Scientist: How does a nanobody grip a surface where acidic side chains and exposed loop backbone lie among leucines and a tryptophan? Polar groups that lose their water need new partners, while the greasy ones need covering. That is the problem at this site on a leucine-rich repeat domain-containing protein from Collinsella sp. An271.

The target sequence is: MHPASSITSLDLSGCPALVSLDCSGNLIESLDLSGLPALERLDCWDNLIESLDVSACPSLWQLYCQGNRIADLTALREWLAQDGRLGAVEPQLAGEGEIEI

The starting nanobody is: QVQLQESGGGLVQAGGSLRLSCVASGRTFSIDRIVWFRQAPGKERKFVAAIHGDVTLYAESVKGRFTISRDNAKNTVHLQMNSLKPEDTAVYYCHSFDRETREGYWGKGTQVTVSS

Co-folded model of the target and the binder:
């Protein structure tokens, strides 16, 4: 059963102790992770996020952000390539010149 | 297996209207989240409009002209496109994820051509 409604934004400013966040499957356009130093797991796949900066989350080890609109994946690919990291940053739904059928 | 199928494209003059449909086939479950994209020849694929539950979202370039809606009884999402401009010419695709499998599904696209 899906939630009765979706969200387009999250205010995380009061949650510095947050360890795990699953906001996947919404219509979020941006996600501000500043001030979440304890965050270890983030599932934000299947949204409409245009950029995602995980540099404020030094404890992060799990990240699923596929199915968004993130155009520049350079930093996220480097993040995922480090030892002990788990997740997916591809595919994204924007910026490519082809559609596979 | 789920397949998405767009329909309703065609050729219209500027100022005209079209109504696109995105329907799921091959399964009995409802499509809860549908995002429309469009791609003009030689251009990047661009976001157009999205619906999930009761929430809708539109690209700035189509606000006030396009309306997305869902007909749960027919497992269909519609994109009503009014006041069409030549700049709206593109192949229009619908997309969704299956949350259980985390697999994405694209339709094959429907061509919209707006002439002056």
């Amino acid at each position: 059963m899906h939630p009765a409604s979706s969200i387009t934004s999250l205010d995380l400013s009061g949650c510095p102790a947050l360890v795990s966040l699953d906001c996947s499957g919404n219509l979020i356009e941006s996600l501000d992770l500043s001030g979440l130093p304890a965050l270890e797991r983030l599932d934000c796949w299947d949204n409409l996020i245009e950029s995602l900066d995980v540099s404020a989350c030094p404890s992060l080890w799990q990240l699923y952000c596929q199915g968004n609109r993130i155009a520049d994946l350079t930093a996220l690919r480097e993040w995922l390539a480090q030892d002990g990291r788990l997740g997916a940053v591809e595919p994204q739904l924007a910026g490519e010149g082809e559609i596979e059928i | 297996q789920v397949q998405l199928q767009e329909s309703g494209g065609g050729l219209v003059q500027a100022g005209g209207s079209l109504r696109l449909s995105c329907v799921a086939s091959g399964r009995t479950f409802s499509i809860d989240r549908i995002v429309w994209f469009r791609q003009a020849p030689g251009k990047e694929r661009k976001f157009v409009a999205a619906i999930h539950g009761d929430v809708t979202l539109y690209a700035e370039s189509v606000k006030g002209r396009f309306t997305i809606s869902r007909d749960n009884a027919k497992n269909t999402v519609h994109l009503q496109m009014n006041s069409l401009k030549p700049e709206d010419t593109a192949v229009y695709y619908c997309h969704s994820f299956d949350r259980e499998t985390r697999e994405g599904y694209w339709g094959k696209g429907t061509q919209v051509t707006v002439s002056s």

Colleague: Every structure and every effect on binding here is computed rather than measured. Numbering runs sequentially along each chain, without an antibody scheme.

Scientist: Take the binder's arginine 33 to tyrosine, in CDR1, with arginine 99 to serine, in CDR3. What happens?

Colleague: Arg33 forms a salt bridge with target Asp46 and hydrogen bonds to the backbone of Asn26 and Asn47. Arg99 hydrogen bonds to target Ser24 and lies against Trp45. Predicted binding is weaker than at the start, with no reliable pose. Losing positive charge near Asp46 may be responsible.

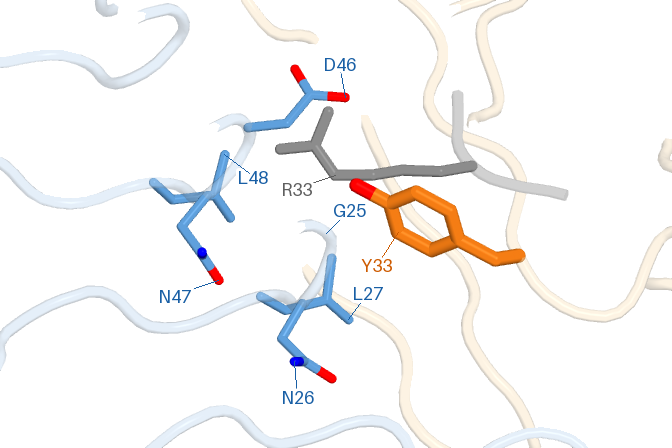
Arginine 33 to tyrosine, with the old side chain gray, the new one orange, and target residues, including Asn26, Asp46 and Asn47, blue. In every panel, a dashed line is a polar contact in that particular model; the text goes by what most predictions agree on, which may be fewer bonds.

Scientist: What about aspartate 32 to leucine with arginine 102 to isoleucine?

Colleague: Asp32, in CDR1, has no lasting target contact, while Arg102, in CDR3, rests on target Trp45. The pair is computed to be unfavorable. Its contacts are uncertain, but isoleucine cannot offer an aromatic ring the cation that arginine does.

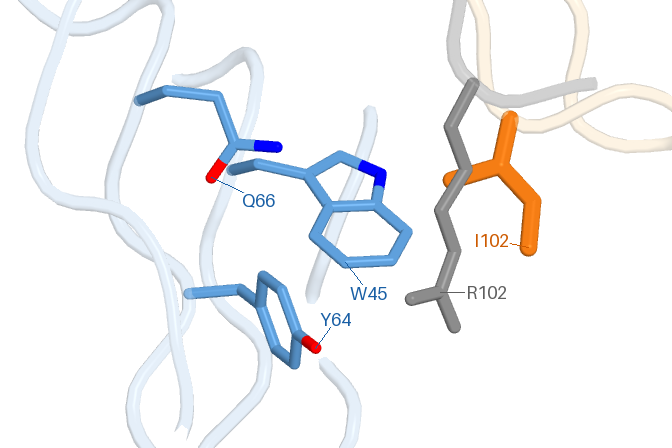
Arginine 102 to isoleucine beside target Trp45, Tyr64 and Gln66.

Scientist: And arginine 102 to isoleucine with aspartate 54 to valine?

Colleague: Asp54, in CDR2, also lacks a steady partner, so Arg102 on target Trp45 is again the contact at stake. This variant is inferior to the start by the score and cannot be placed reliably. Suspicion falls on the shared substitution, though both variants also remove an aspartate.

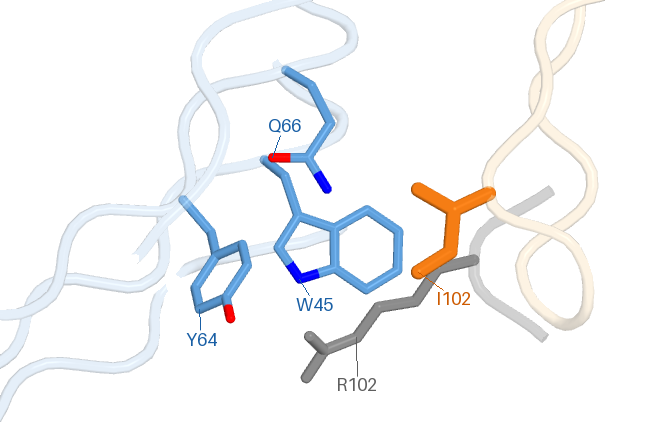
Target Trp45, Tyr64 and Gln66 around the substitution of arginine 102 to isoleucine.

Scientist: How does valine 35 to tryptophan fare alone?

Colleague: Val35, in CDR1, touches target Leu48. The substitution is predicted to be harmful, so the start remains the running best. No clear pose emerges; perhaps the indole is too bulky for that space.

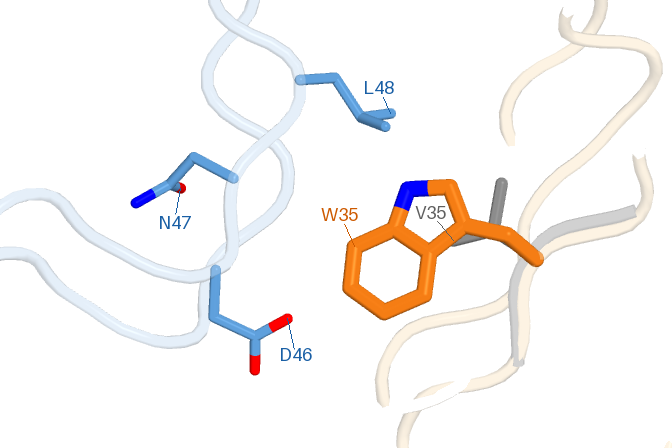
Valine 35 to tryptophan, overlaid on the earlier pose, near target Asp46, Asn47 and Leu48.

Scientist: And arginine 33 to lysine?

Colleague: This keeps the charge that pairs with target Asp46, beside the backbone of Asn26 and Asn47. Predicted binding is much stronger, and this becomes the running best. Lys33 retains the salt bridge, hydrogen bonds to the backbone of Asn26 and Asp46, and touches Leu27. Elsewhere, binder Phe37 meets target Arg69, binder Arg45 gains a backbone hydrogen bond with target Gly95, and binder Arg99 settles against target Ser24. A compact ammonium group probably fits these loops better than a broad guanidinium.

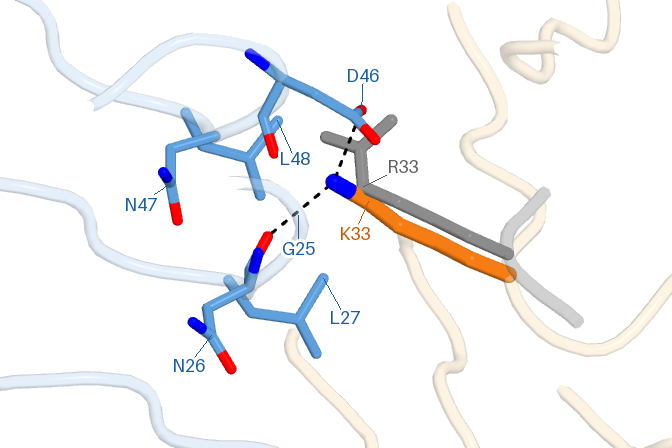
Arginine 33 to lysine among target Asn26, Leu27, Asp46 and Asn47.

Scientist: With Lys33 carried forward, what of valine 55 to arginine and phenylalanine 97 to leucine?

Colleague: Val55, in CDR2, sits against target Ser6 and Leu27; Phe97, in CDR3, covers target Trp45, Asp46 and Gly67. The combination is computed to be strongly unfavorable, with no dependable pose. Either a charge beside Leu27 or reduced cover on Trp45 could explain it.

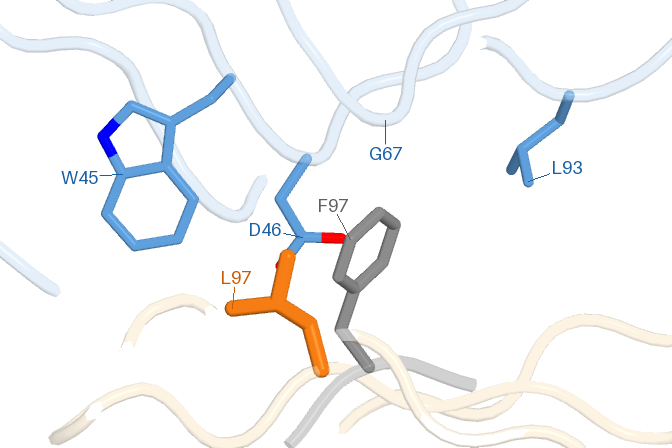
Phenylalanine 97 to leucine beside target Trp45, Asp46 and Gly67.

Scientist: What about histidine 95 to arginine with arginine 102 to histidine?

Colleague: These CDR3 residues contact target Leu93 and Trp45, respectively. The swap is far inferior by the score, and its geometry is unresolved. A long, charged side chain may suit Leu93 poorly, and histidine may fall short of Trp45.

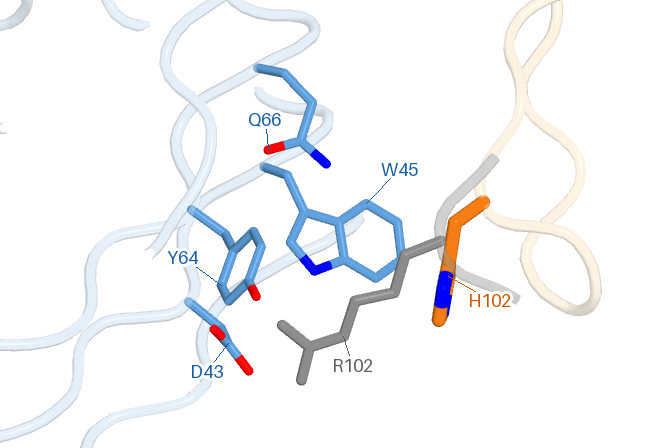
Arginine 102 to histidine near target Asp43, Trp45 and Tyr64.

Scientist: Suppose the variant has lysine 33 to methionine and histidine 95 to phenylalanine.

Colleague: Lys33 ties target Asp46 to the Asn26 backbone, and His95 leans on target Leu93. Predicted binding is much weaker, without a trustworthy pose. Methionine resembles lysine in shape but cannot form its salt bridge or donate hydrogen bonds. That is a likely cost, although Phe95 may contribute.

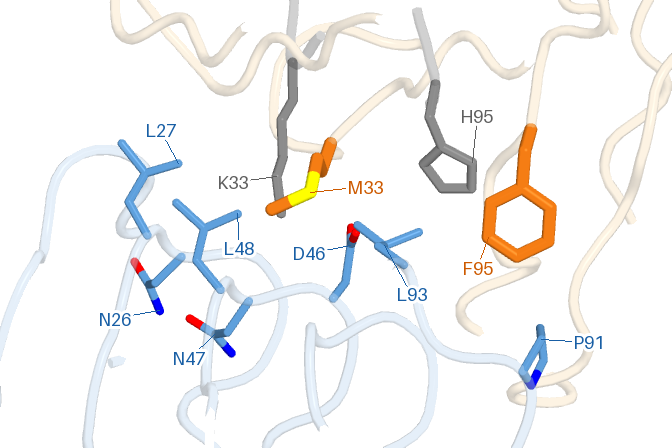
Lysine 33 to methionine and histidine 95 to phenylalanine, with target Asn26, Asp46 and Leu93.

Scientist: And histidine 52 to arginine with phenylalanine 97 to tyrosine?

Colleague: His52, in CDR2, hydrogen bonds to target Ser6 and the Gly25 backbone and touches Leu27. Phe97 lies over target Trp45, Asp46 and Gly67. The pair is predicted to be helpful, and both join the running best. Arg52 keeps Gly25 and Leu27 but trades Ser6 for Ile7, while Tyr97 keeps the same neighbors. Binder Arg99 gains a bond to the target's Ser24 backbone, but binder Val35 and Phe37 leave target Leu48 and Arg69. These mixed changes do not clearly explain the gain.

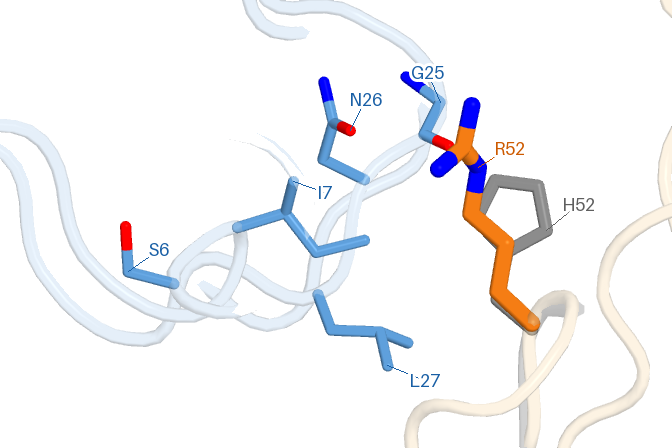
Histidine 52 to arginine beside target Ser6, Ile7, Gly25 and Leu27.

Scientist: From there, what do leucine 57 to phenylalanine and arginine 99 to glycine do?

Colleague: Leu57, in CDR2, touches target Glu29. Arg99 now forms a salt bridge with target Asp46 besides engaging Ser24 and Trp45. The substitutions are predicted to be very harmful, leaving the pose uncertain. Glycine removes that entire side chain and may loosen CDR3, though crowding by Phe57 is also possible.

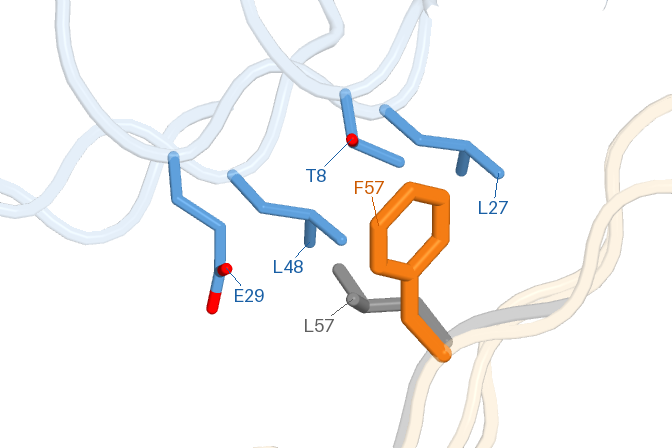
Leucine 57 to phenylalanine, overlaid on the earlier pose, near target Leu27, Glu29 and Leu48.

Scientist: How about lysine 33 to arginine with arginine 52 to glutamine?

Colleague: Lys33 engages target Asn26, Leu27 and Asp46, and Arg52 meets target Ile7, Gly25 and Leu27. By the score, this variant is far inferior. Arg33 keeps the salt bridge and backbone bonds but loses Leu27; Gln52 keeps Gly25 and Leu27 and exchanges Ile7 for Ser6. Binder Arg99 loses part of its hold on target Ser24, and binder Glu44 leaves target Glu96. Given the earlier single substitution, arginine's fit at 33 is the likelier cause.

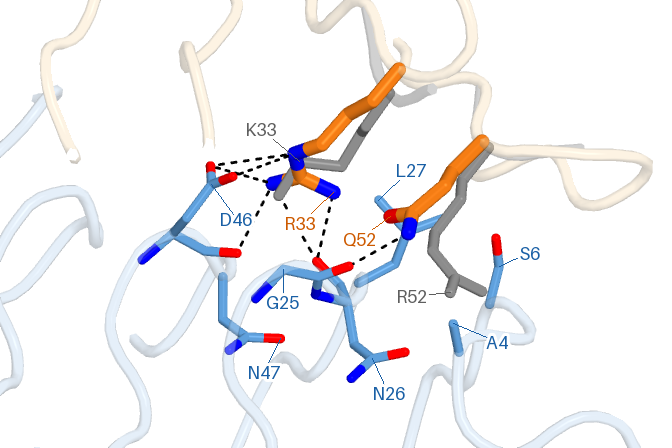
Arginine 52 to glutamine and lysine 33 to arginine, with target Ser6, Gly25, Asn26 and Asp46.

Scientist: And if lysine 33 to arginine comes with valine 55 to histidine?

Colleague: Both original residues touch target Leu27, and Lys33 also bonds to Asn26 and Asp46. Predicted binding is far weaker, and no pose is convincing. This fits a preference for lysine, but the effect of His55 cannot be separated.

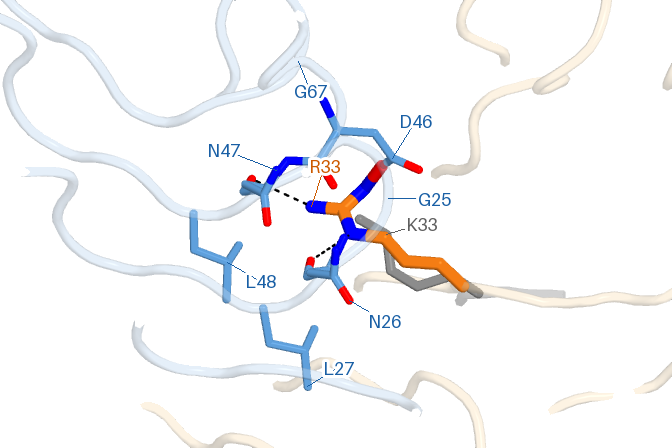
Lysine 33 to arginine near target Asn26, Leu27 and Asp46.

Scientist: What follows from tyrosine 97 to isoleucine with arginine 99 to serine?

Colleague: Both residues contact target Trp45 and Asp46, with Tyr97 also reaching Gly67 and Arg99 reaching Ser24. The pair is computed to be highly unfavorable. The new contacts are unknown, but serine is uncharged and probably too short to replace arginine.

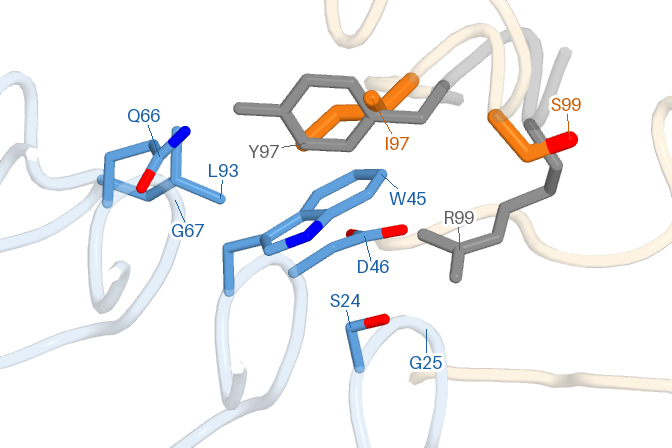
Tyrosine 97 to isoleucine and arginine 99 to serine beside target Ser24, Trp45 and Asp46.

Scientist: And tyrosine 97 to asparagine alone?

Colleague: That replaces the ring against target Trp45, Asp46 and Gly67 with a small amide. It is predicted to be harmless, about level with the running best, which keeps Tyr97. Asn97 loses Gly67 but still touches Trp45 and Asp46, adding a hydrogen bond to the latter. Binder Val35 regains target Leu48, while binder Glu44 loses target Gly95 and binder Arg99 its bond to the Ser24 backbone. The new hydrogen bond may offset lost packing, so a ring seems dispensable.

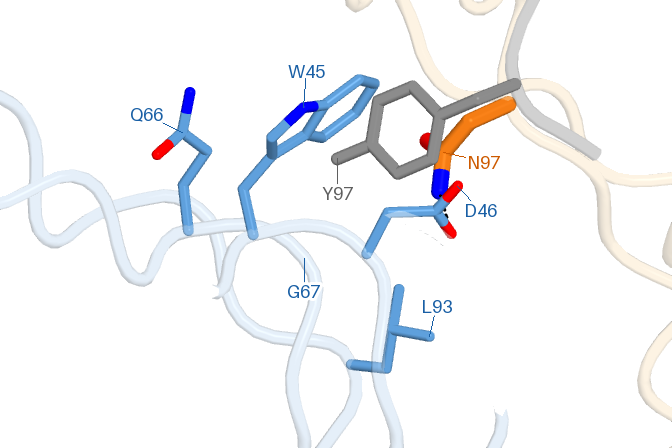
Tyrosine 97 to asparagine among target Trp45, Asp46 and Gly67.

Scientist: What about arginine 52 to asparagine with leucine 57 to valine?

Colleague: Arg52 contacts target Ile7, Gly25 and Leu27, and Leu57 contacts target Glu29. The variant is superior by the score, so both substitutions enter the running best. Asn52 gives up Ile7, keeps Gly25 and Leu27, and hydrogen bonds to Ser6. Val57 touches Leu27 and Leu48 as well as Glu29, though binder Arg99 loses its bond to the target's Ser24 backbone. Shorter side chains may let CDR2 sit closer, but neither earns the credit alone.

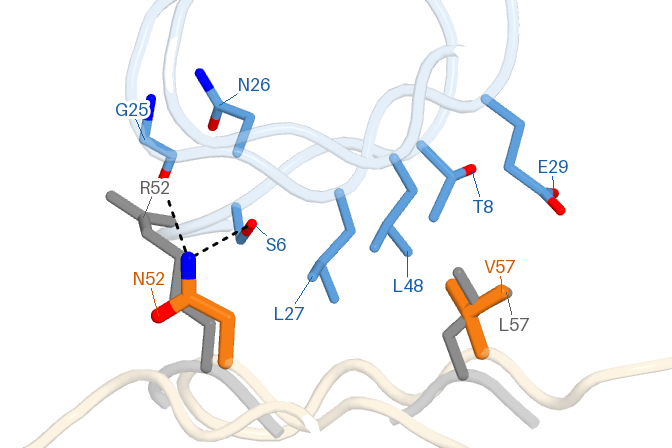
Arginine 52 to asparagine and leucine 57 to valine, with target Ser6, Gly25, Leu27, Glu29 and Leu48.

Scientist: On that design, how do valine 55 to lysine and arginine 99 to glutamine fare?

Colleague: Val55 rests on target Ser6 and Leu27, while Arg99 spans target Ser24, Trp45 and Asp46. Together the substitutions are predicted to be severely harmful, with no settled pose. Glutamine cannot keep the salt bridge, and lysine brings charge to a leucine contact; either could matter.

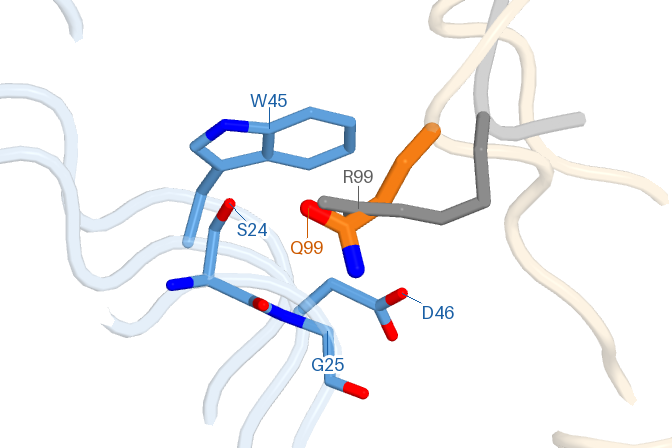
Arginine 99 to glutamine, overlaid on the earlier pose, near target Ser24, Trp45 and Asp46.

Scientist: What does lysine 33 to valine do alone?

Colleague: Lys33 still pairs with target Asp46, bonds to the Asn26 and Asp46 backbone, and touches Leu27. With valine, predicted binding is much weaker. The pose is unclear, but a short hydrocarbon presumably leaves those polar groups without a partner.

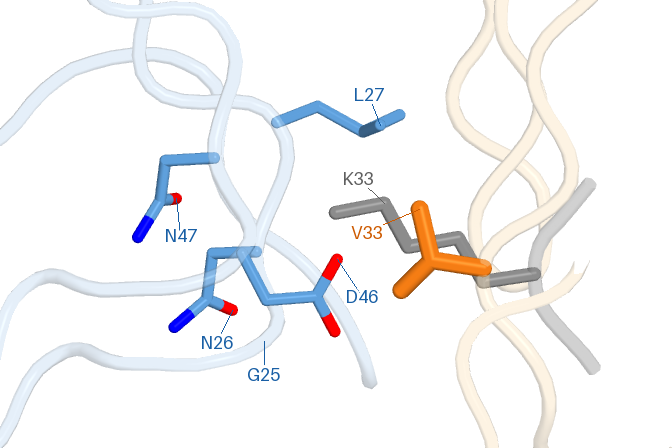
Lysine 33 to valine, overlaid on the earlier pose, beside target Asn26, Leu27 and Asp46.

Scientist: And lysine 33 to methionine with tyrosine 97 to arginine?

Colleague: Both residues meet target Asp46, Lys33 beside Asn26 and Tyr97 beside Trp45. This variant is computed to be very unfavorable and has no reliable placement. A positive charge at 97 apparently cannot stand in for one at 33.

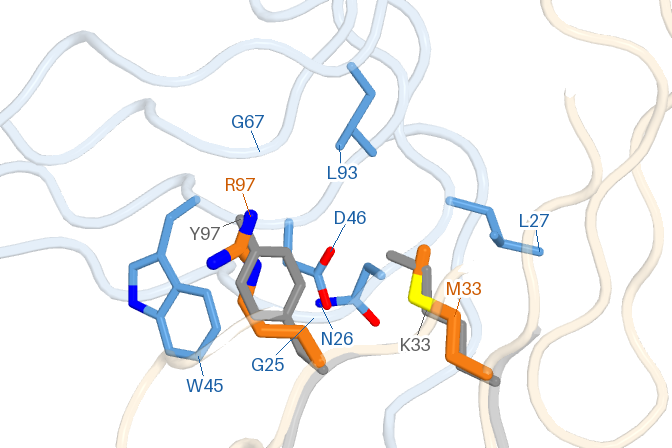
Lysine 33 to methionine and tyrosine 97 to arginine, with target Asn26, Trp45 and Asp46.

Scientist: Which design is best overall?

Colleague: The one carrying Lys33, Asn52, Val57 and Tyr97. It is far superior to the start by the score, and its interface is predicted with confidence.

Its sequence is: QVQLQESGGGLVQAGGSLRLSCVASGRTFSIDKIVWFRQAPGKERKFVAAINGDVTVYAESVKGRFTISRDNAKNTVHLQMNSLKPEDTAVYYCHSYDRETREGYWGKGTQVTVSS

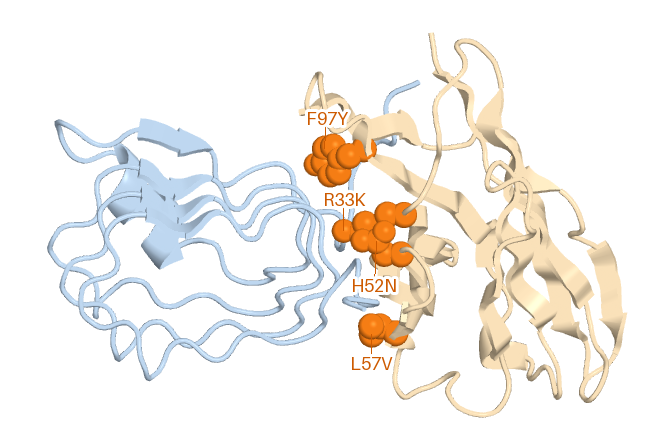
The whole final complex, with the target pale blue, the binder pale orange, and side chains that differ from the start as orange spheres.

Scientist: So what does this target want from a binder?

Colleague: The predictions most clearly favor lysine at binder position 33, pairing with target Asp46 and the nearby backbone. They also favor keeping Arg99 and Arg102 against target Trp45, where they end up with salt bridges to Asp46 and Asp43, respectively, although neither is substituted alone. Position 97 accepts an aromatic ring or a hydrogen-bonding asparagine.

In CDR2, they favor a small amide at 52 for target Ser6 and Gly25, with valines at 55 and 57 around target Leu27. Binder His95 and the untested framework residues Phe37, Arg45, Tyr93 and Trp106 cover the target's stretch from Leu93 to Ile99.

The predictions disfavor arginine or nonpolar residues at 33 and tryptophan at 35. On evidence from paired substitutions only, they also disfavor removing the CDR3 arginines, replacing His95, or putting a positive charge at 55.